# Substitutions in an antibody Fv against a DUF6968 protein

The target was a DUF6968 domain-containing protein from Hyphomicrobiales: MVIATRVLKLRGDNAEIPIRIFAPVEAERSWECTFEIGWPQGVQRKRAAGADAVQALEFALRLIGTLLYSSDLHEAGRLMWDQPGRGYGFPVPNTIRDRLIGDDARLL

The starting Fv, with each chain numbered sequentially, was: VH: QVQLVQSGAEVKKPGASVKVSCKASGYTLTDFWMHWVRQAPGQGLEWMGYIDPYNGKTKYNEKFKGKATMTSDTSASTAYMELSSLRSDDTAVYYCARDGIESVRSFAYWGQGTTVTVSS VL: DIVMTQSPSTLSASVGDRVTITCKASQSLSYPPAWYQQKPGKAPKLLISDTSKLQSGVPSRFSGSGSGTEFTLTISSLQPDDFATYFCQQASRGIFTFGQGTKLEIK

Predicted complex (target, then binder):
């Protein structure tokens, strides 16, 4: 079940990059939160695990942020949420906080 | 249809500065980063940095920090690159370049180049 | 920083020959490289992006391949118009690096 969606866009042609977050589910030894990133070349599906649903969701948000800021579309300045250079509203692990731009750098 | 047309050749003395222009047509300047690339005589290509004309944000190759300043003028559809405190080893051809829609990490469009010669 | 090393530095070949230019990265590339052709007095021209994606208007005799640290540009049947210098290029973490170039001379 999708519980949240964010749509990023590519500069130039306004192609959409949908991000879908699924409800955390209990597994044998953990909680898992699945998400999808709709890249132009194909959907990337990943999951994060946590001790409870809240932690699984938090780690999923950080993994989304990591994948966005590691992407070639970000590195080429093509990826935007609302406006270029404003960031995407997803947190990242402390080890890569120096990659954050715009509002992400200021607020996350 | 996309065109990048650069300003003409410049001859300068050491210590002077030079400002190279790159006029864009066939697209909206603020939709893409503009990159600058240097080629010294008989040498290869060196990436200098870029400007995002939408918000003025720049990134410079470390080698050119303090030497190069990149700006843009949206109303003139033009990007600029200024070199300060010129030395003889700044003699080179300077290109502006833009990436493509499907080739975001490569330069699909290039200006014709501007030769800057620094000699005493 | 990633260093891109091309070989050979100069290549002499005859019309009709198959030629191969190699580009070696100092570490594995996360993003596929590009290839450019440059003729004297002219700006570089993008031939291939993403290792093997041929750009519009580029003849099909040009091809690219490779993975990891080693990438090649191949011209299957050399034509007189192919006399030029060729560069490979990588981009990683917003930093762009070119190989030093390969001058292709036609006999």

All structures and changes in binding were predicted by computation, and none was checked by experiment.

Mutant 1. With the starting Fv as the parent, light-chain G94H was predicted to be harmful. This CDR-L3 glycine had only grazed target E75, and the mutant could not be placed on the target with confidence. The loop may need glycine's small size or flexibility, but the contacts did not settle the cause.

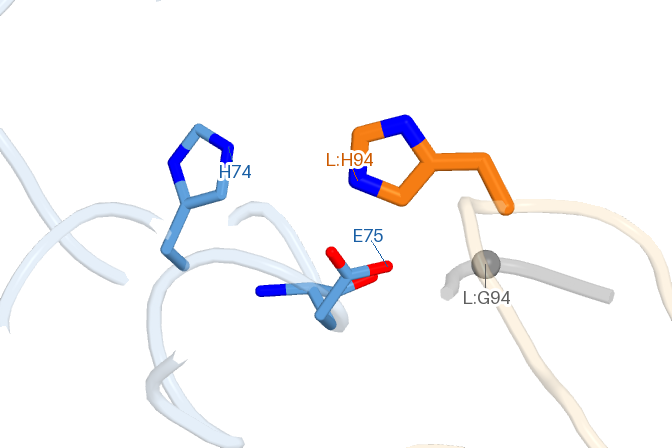
Light-chain G94H near target H74 and E75, with the old side chain in gray, the new one in orange and target residues in blue. In every panel, a dashed line is a polar contact in that particular model; a bond that most other predictions lack is treated as absent in the text.

Mutant 2. Heavy-chain Y54A and light-chain R93Q, made together, were predicted to destabilize the complex. In the parent, the CDR-H2 tyrosine rested against target P84. The CDR-L3 arginine hydrogen-bonded through its backbone to target E75 and lay against target R99, despite their like charges. No reliable structure emerged for the mutant complex. Shortening these side chains probably removed useful packing, although neither substitution could be blamed individually.

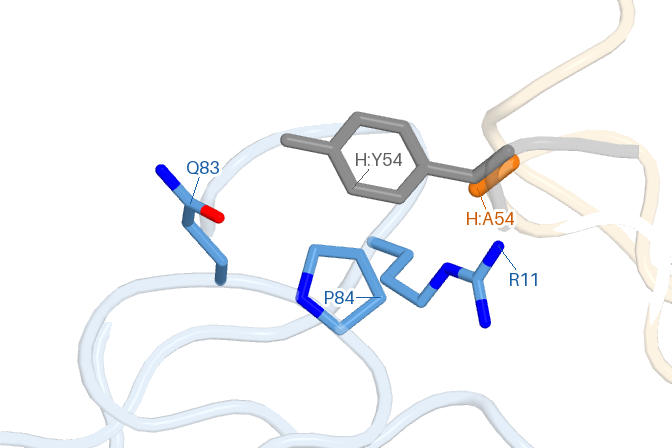
Heavy-chain Y54A beside target R11, Q83 and P84.

Mutant 3. The heavy-chain substitution I101H, in CDR-H3, was predicted to diminish binding, so the starting Fv remained the parent. The isoleucine had used its backbone to hydrogen-bond with target R78, while the mutant's binding arrangement was uncertain. Histidine offers the same backbone groups, so that contact alone did not explain the result. Replacing a branched, nonpolar side chain may have altered the shape of the loop.

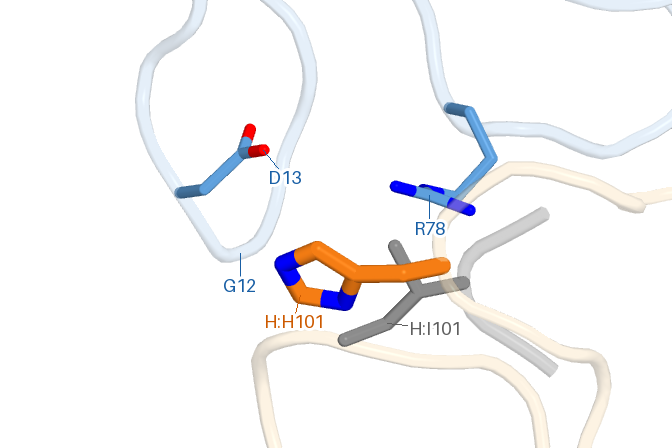
Heavy-chain I101H with target G12, D13 and R78.

Mutant 4. Light-chain Y31K was predicted to boost binding greatly, and this mutant became the parent. The CDR-L1 tyrosine had hydrogen-bonded to the backbone of target S70 and packed against target S71, D72 and E75. Lysine kept the packing against D72 and added a salt bridge to it. Although it touched less of the target, its positive charge apparently suited this acidic stretch of helix much better than a neutral ring did.

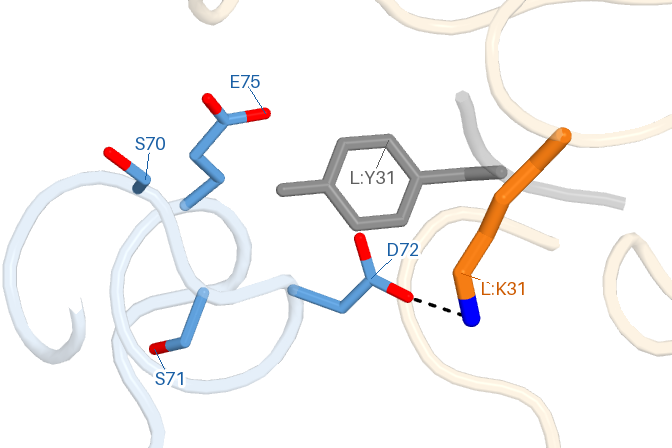
Light-chain Y31K alongside target S70, S71, D72 and E75.

Mutant 5. The light-chain pair P32G and A91S was predicted to be helpful, and both substitutions were carried forward. Neither position, in CDR-L1 and CDR-L3 respectively, made a lasting contact with the target before or after. Elsewhere, light-chain K31 gained a salt bridge to target E75, while target R78 lost its salt bridge to heavy-chain D99 and its hydrogen bond to the backbone of heavy-chain G100. The benefit was presumably indirect, perhaps an adjustment of the loops around the lysine, and could not be assigned to either substitution alone.

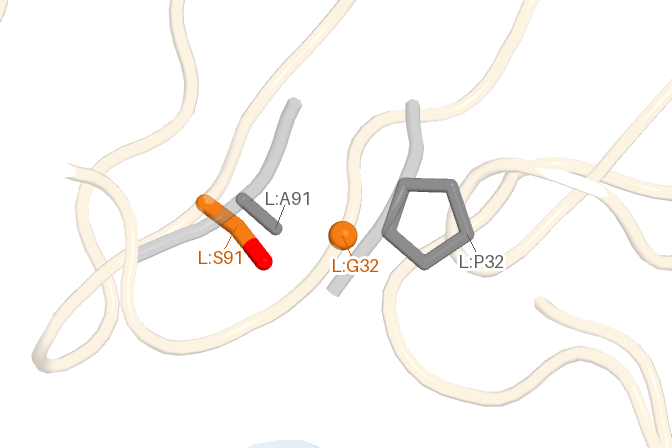
Light-chain P32G and A91S, with no target residue near enough to be drawn.

Mutant 6. Heavy-chain D52Y was predicted to destabilize the complex severely. The parent's aspartate, in CDR-H2, formed a salt bridge with target R11, and with tyrosine in its place the Fv had no dependable orientation on the target. Loss of the negative charge was a likely cause, possibly compounded by the bulk of the ring.

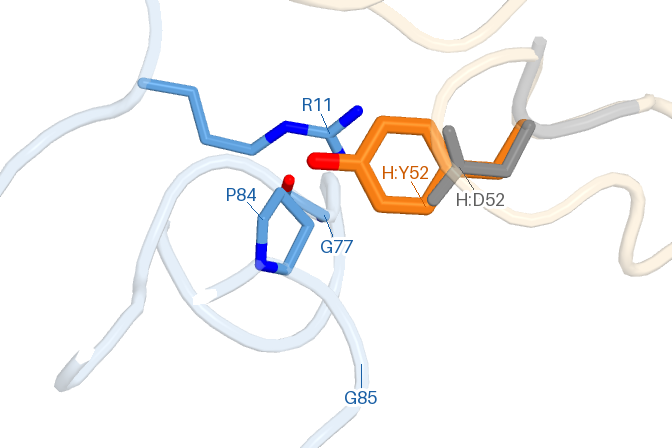
Heavy-chain D52Y, laid onto the parent's pose, with target R11, G77, P84 and G85.

Mutant 7. In CDR-H1, heavy-chain F32G was predicted to be harmless but no improvement, and the parent was kept. Phenylalanine had packed against target R78, whereas glycine only brushed target R11 and R78. Heavy-chain D99 regained its salt bridge to R78, and heavy-chain V104 gained packing against target L73. On the other hand, heavy-chain R98 came close to the like charge of target R78, and light-chain K31 lost its bridge to target E75. These gains and losses may have roughly cancelled.

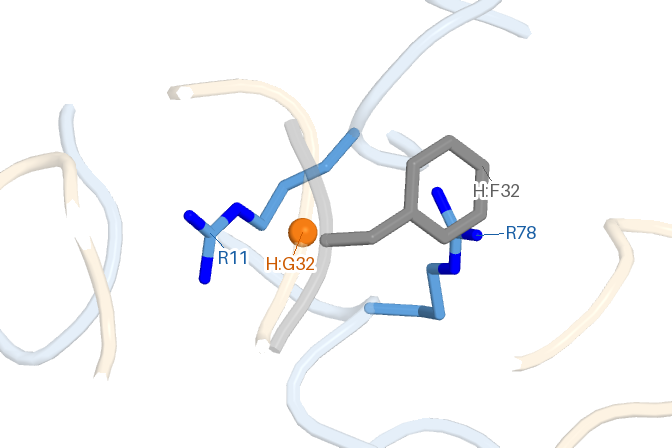
Heavy-chain F32G next to target R11 and R78.

Mutant 8. Heavy-chain W33M was predicted to diminish binding sharply. The CDR-H1 tryptophan had lain across target E75, A76 and G77, where a helix gives way to a loop. Methionine made only faint contact with A76 and G77. Hydrophobicity alone therefore seemed insufficient, since a slender, flexible chain cannot supply the flat face of a ring.

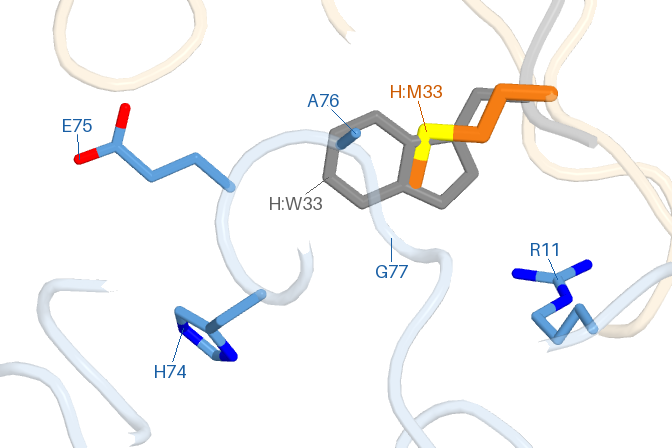
Heavy-chain W33M among target R11, H74, E75, A76 and G77.

Mutant 9. Predicted binding was essentially unchanged by heavy-chain T30S, which was not adopted. Threonine and serine at this CDR-H1 position made the same backbone hydrogen bond to target R11. Because the contact came from the main chain, threonine's extra methyl group appeared to be dispensable.

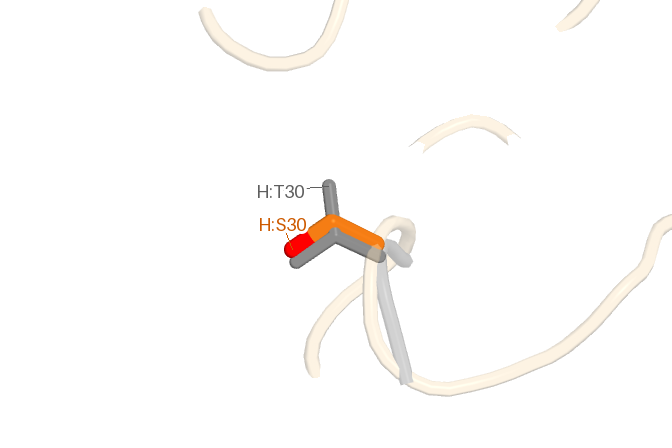
Heavy-chain T30S, with no target residue within drawing distance.

Mutant 10. Heavy-chain Y54F was predicted to be neither helpful nor harmful, and the parent kept its tyrosine. Phenylalanine preserved the packing against target P84 and also met target Q83. Aromatic rings often sit well against proline, and the result suggested that the hydroxyl group contributed little here.

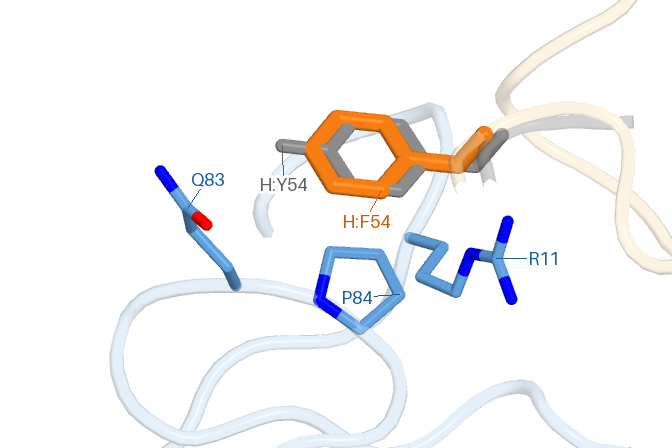
Heavy-chain Y54F beside target R11, Q83 and P84.

Mutant 11. The substitution W33F in the heavy chain was predicted to be harmless, though it offered no gain and was not retained. Phenylalanine gave up tryptophan's packing against target E75 but still packed against target A76 and G77. Set beside the methionine mutant, this implied that an aromatic face on A76 and G77 mattered more than reaching E75.

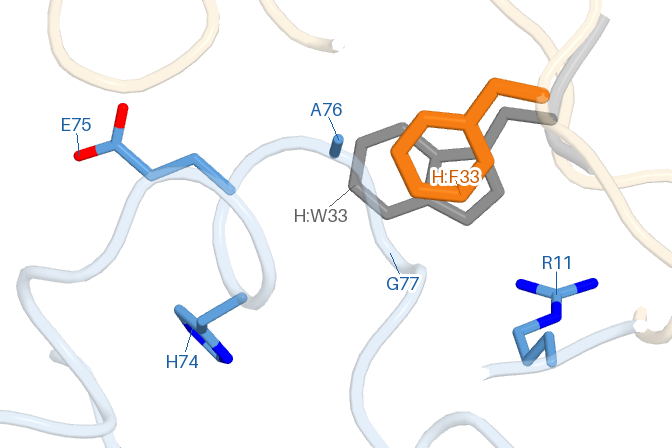
Heavy-chain W33F among target R11, H74, E75, A76 and G77.

Mutant 12. Heavy-chain D52V was predicted to be very harmful. Valine could not replace the aspartate's salt bridge to target R11, and the modelled complex was too uncertain to yield new contacts. Valine is close to aspartate in size, yet it fared badly, as tyrosine had. The missing carboxylate thus offered a better common explanation than crowding.

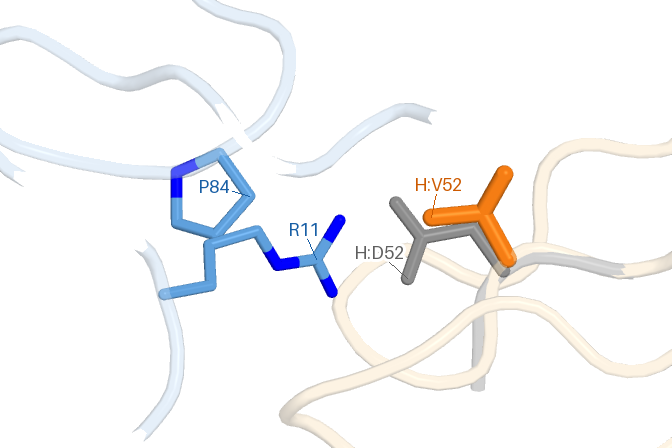
Heavy-chain D52V, superimposed on the parent's pose, with target R11 and P84.

Mutant 13. Combining heavy-chain D52F with light-chain R93N was predicted to destabilize the complex greatly. In the parent, the aspartate paired with target R11, while the arginine now formed a salt bridge with target D98 and still lay against target R99. The mutant lacked both charges and found no well-defined position on the target. The other substitutions at heavy-chain position 52 suggested that losing the aspartate could have sufficed, so the effect of light-chain R93N remained unknown.

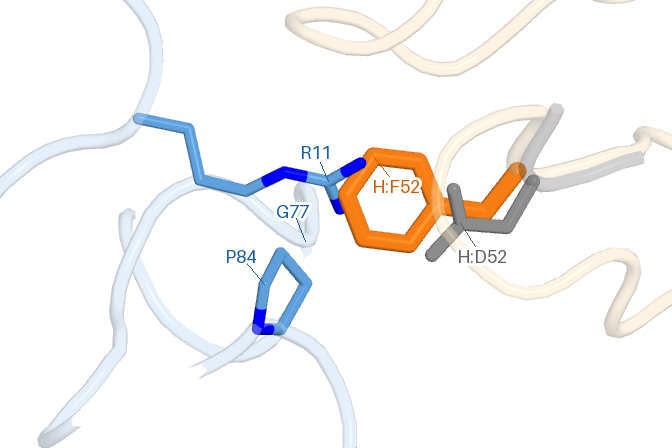
Heavy-chain D52F, laid onto the parent's pose, with target R11, G77 and P84.

Mutant 14. Heavy-chain D99L was predicted to stabilize the complex strongly, making this mutant the new parent. The CDR-H3 aspartate had lost its salt bridge to target R78 in mutant 5 and scarcely reached target A76. Leucine packed against A76, while heavy-chain V104 ceased to do so. An unpaired carboxylate is costly to remove from water, so placing a nonpolar side chain beside the alanine plausibly accounted for the gain.

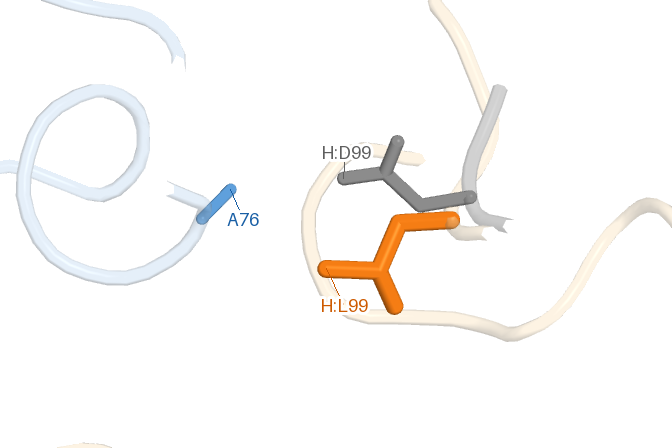
Heavy-chain D99L next to target A76.

Mutant 15. On this parent, heavy-chain W33H was predicted to diminish binding and was set aside. Tryptophan's packing across target E75, A76 and G77 gave way to glancing contacts with target R11, A76 and G77. A hydrogen bond gained between the backbone of heavy-chain I101 and target R78 did not compensate. Histidine is aromatic, but it was probably too small or too polar to cover this patch as tryptophan and phenylalanine had.

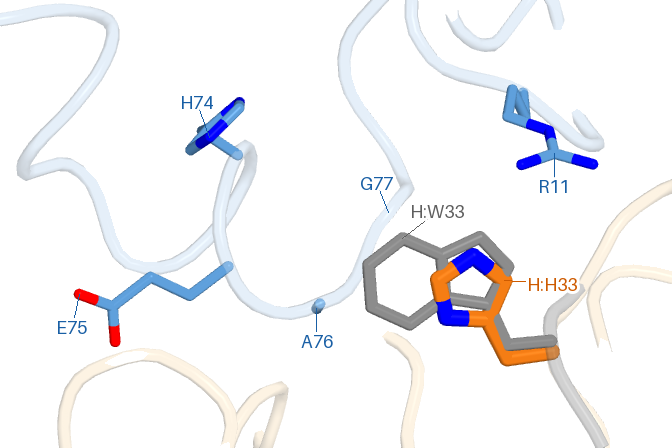
Heavy-chain W33H among target R11, H74, E75, A76 and G77.

The best design overall was mutant 14, which carried light-chain Y31K, P32G and A91S together with heavy-chain D99L. It was predicted to bind far better than the starting Fv, and its interface was modelled with confidence.

Its sequence was: VH: QVQLVQSGAEVKKPGASVKVSCKASGYTLTDFWMHWVRQAPGQGLEWMGYIDPYNGKTKYNEKFKGKATMTSDTSASTAYMELSSLRSDDTAVYYCARLGIESVRSFAYWGQGTTVTVSS VL: DIVMTQSPSTLSASVGDRVTITCKASQSLSKGPAWYQQKPGKAPKLLISDTSKLQSGVPSRFSGSGSGTEFTLTISSLQPDDFATYFCQQSSRGIFTFGQGTKLEIK

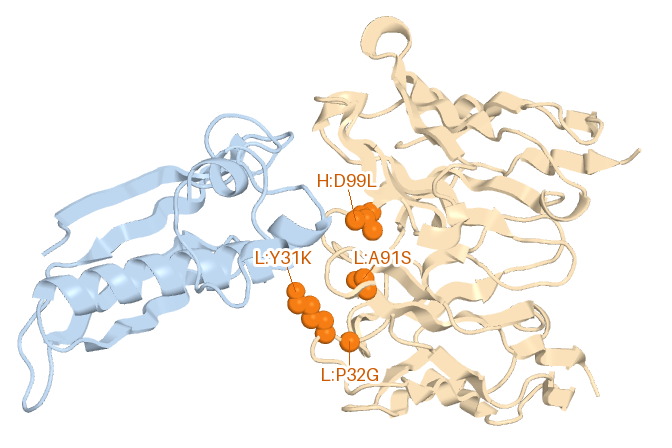
The whole final complex, with the target in pale blue, the Fv in pale orange and the side chains that differ from the start as orange spheres.

Against this target, the predictions favored complementary charges flanking a small nonpolar patch. The acidic target residues D72 and E75 were well served by lysine at light-chain position 31, with heavy-chain R105 also pairing with D72. Target R11 called for the negative charge of heavy-chain D52. Target A76 and G77 favored a broad, nonpolar ring, tryptophan or phenylalanine, at heavy-chain position 33, and A76 was better matched by leucine than by an unpaired aspartate at heavy-chain position 99. Either tyrosine or phenylalanine at heavy-chain position 54 suited target P84, and light-chain G32 and S91 were favored as a pair without steadily touching the target.

The predictions tolerated serine at heavy-chain position 30 and glycine at heavy-chain position 32. They argued against uncharged replacements for heavy-chain D52, methionine or histidine in place of heavy-chain W33, and histidine in place of heavy-chain I101 or light-chain G94. Light-chain R93 was never changed alone, but both mutants lacking it were predicted to bind less well, so keeping it was the cautious choice.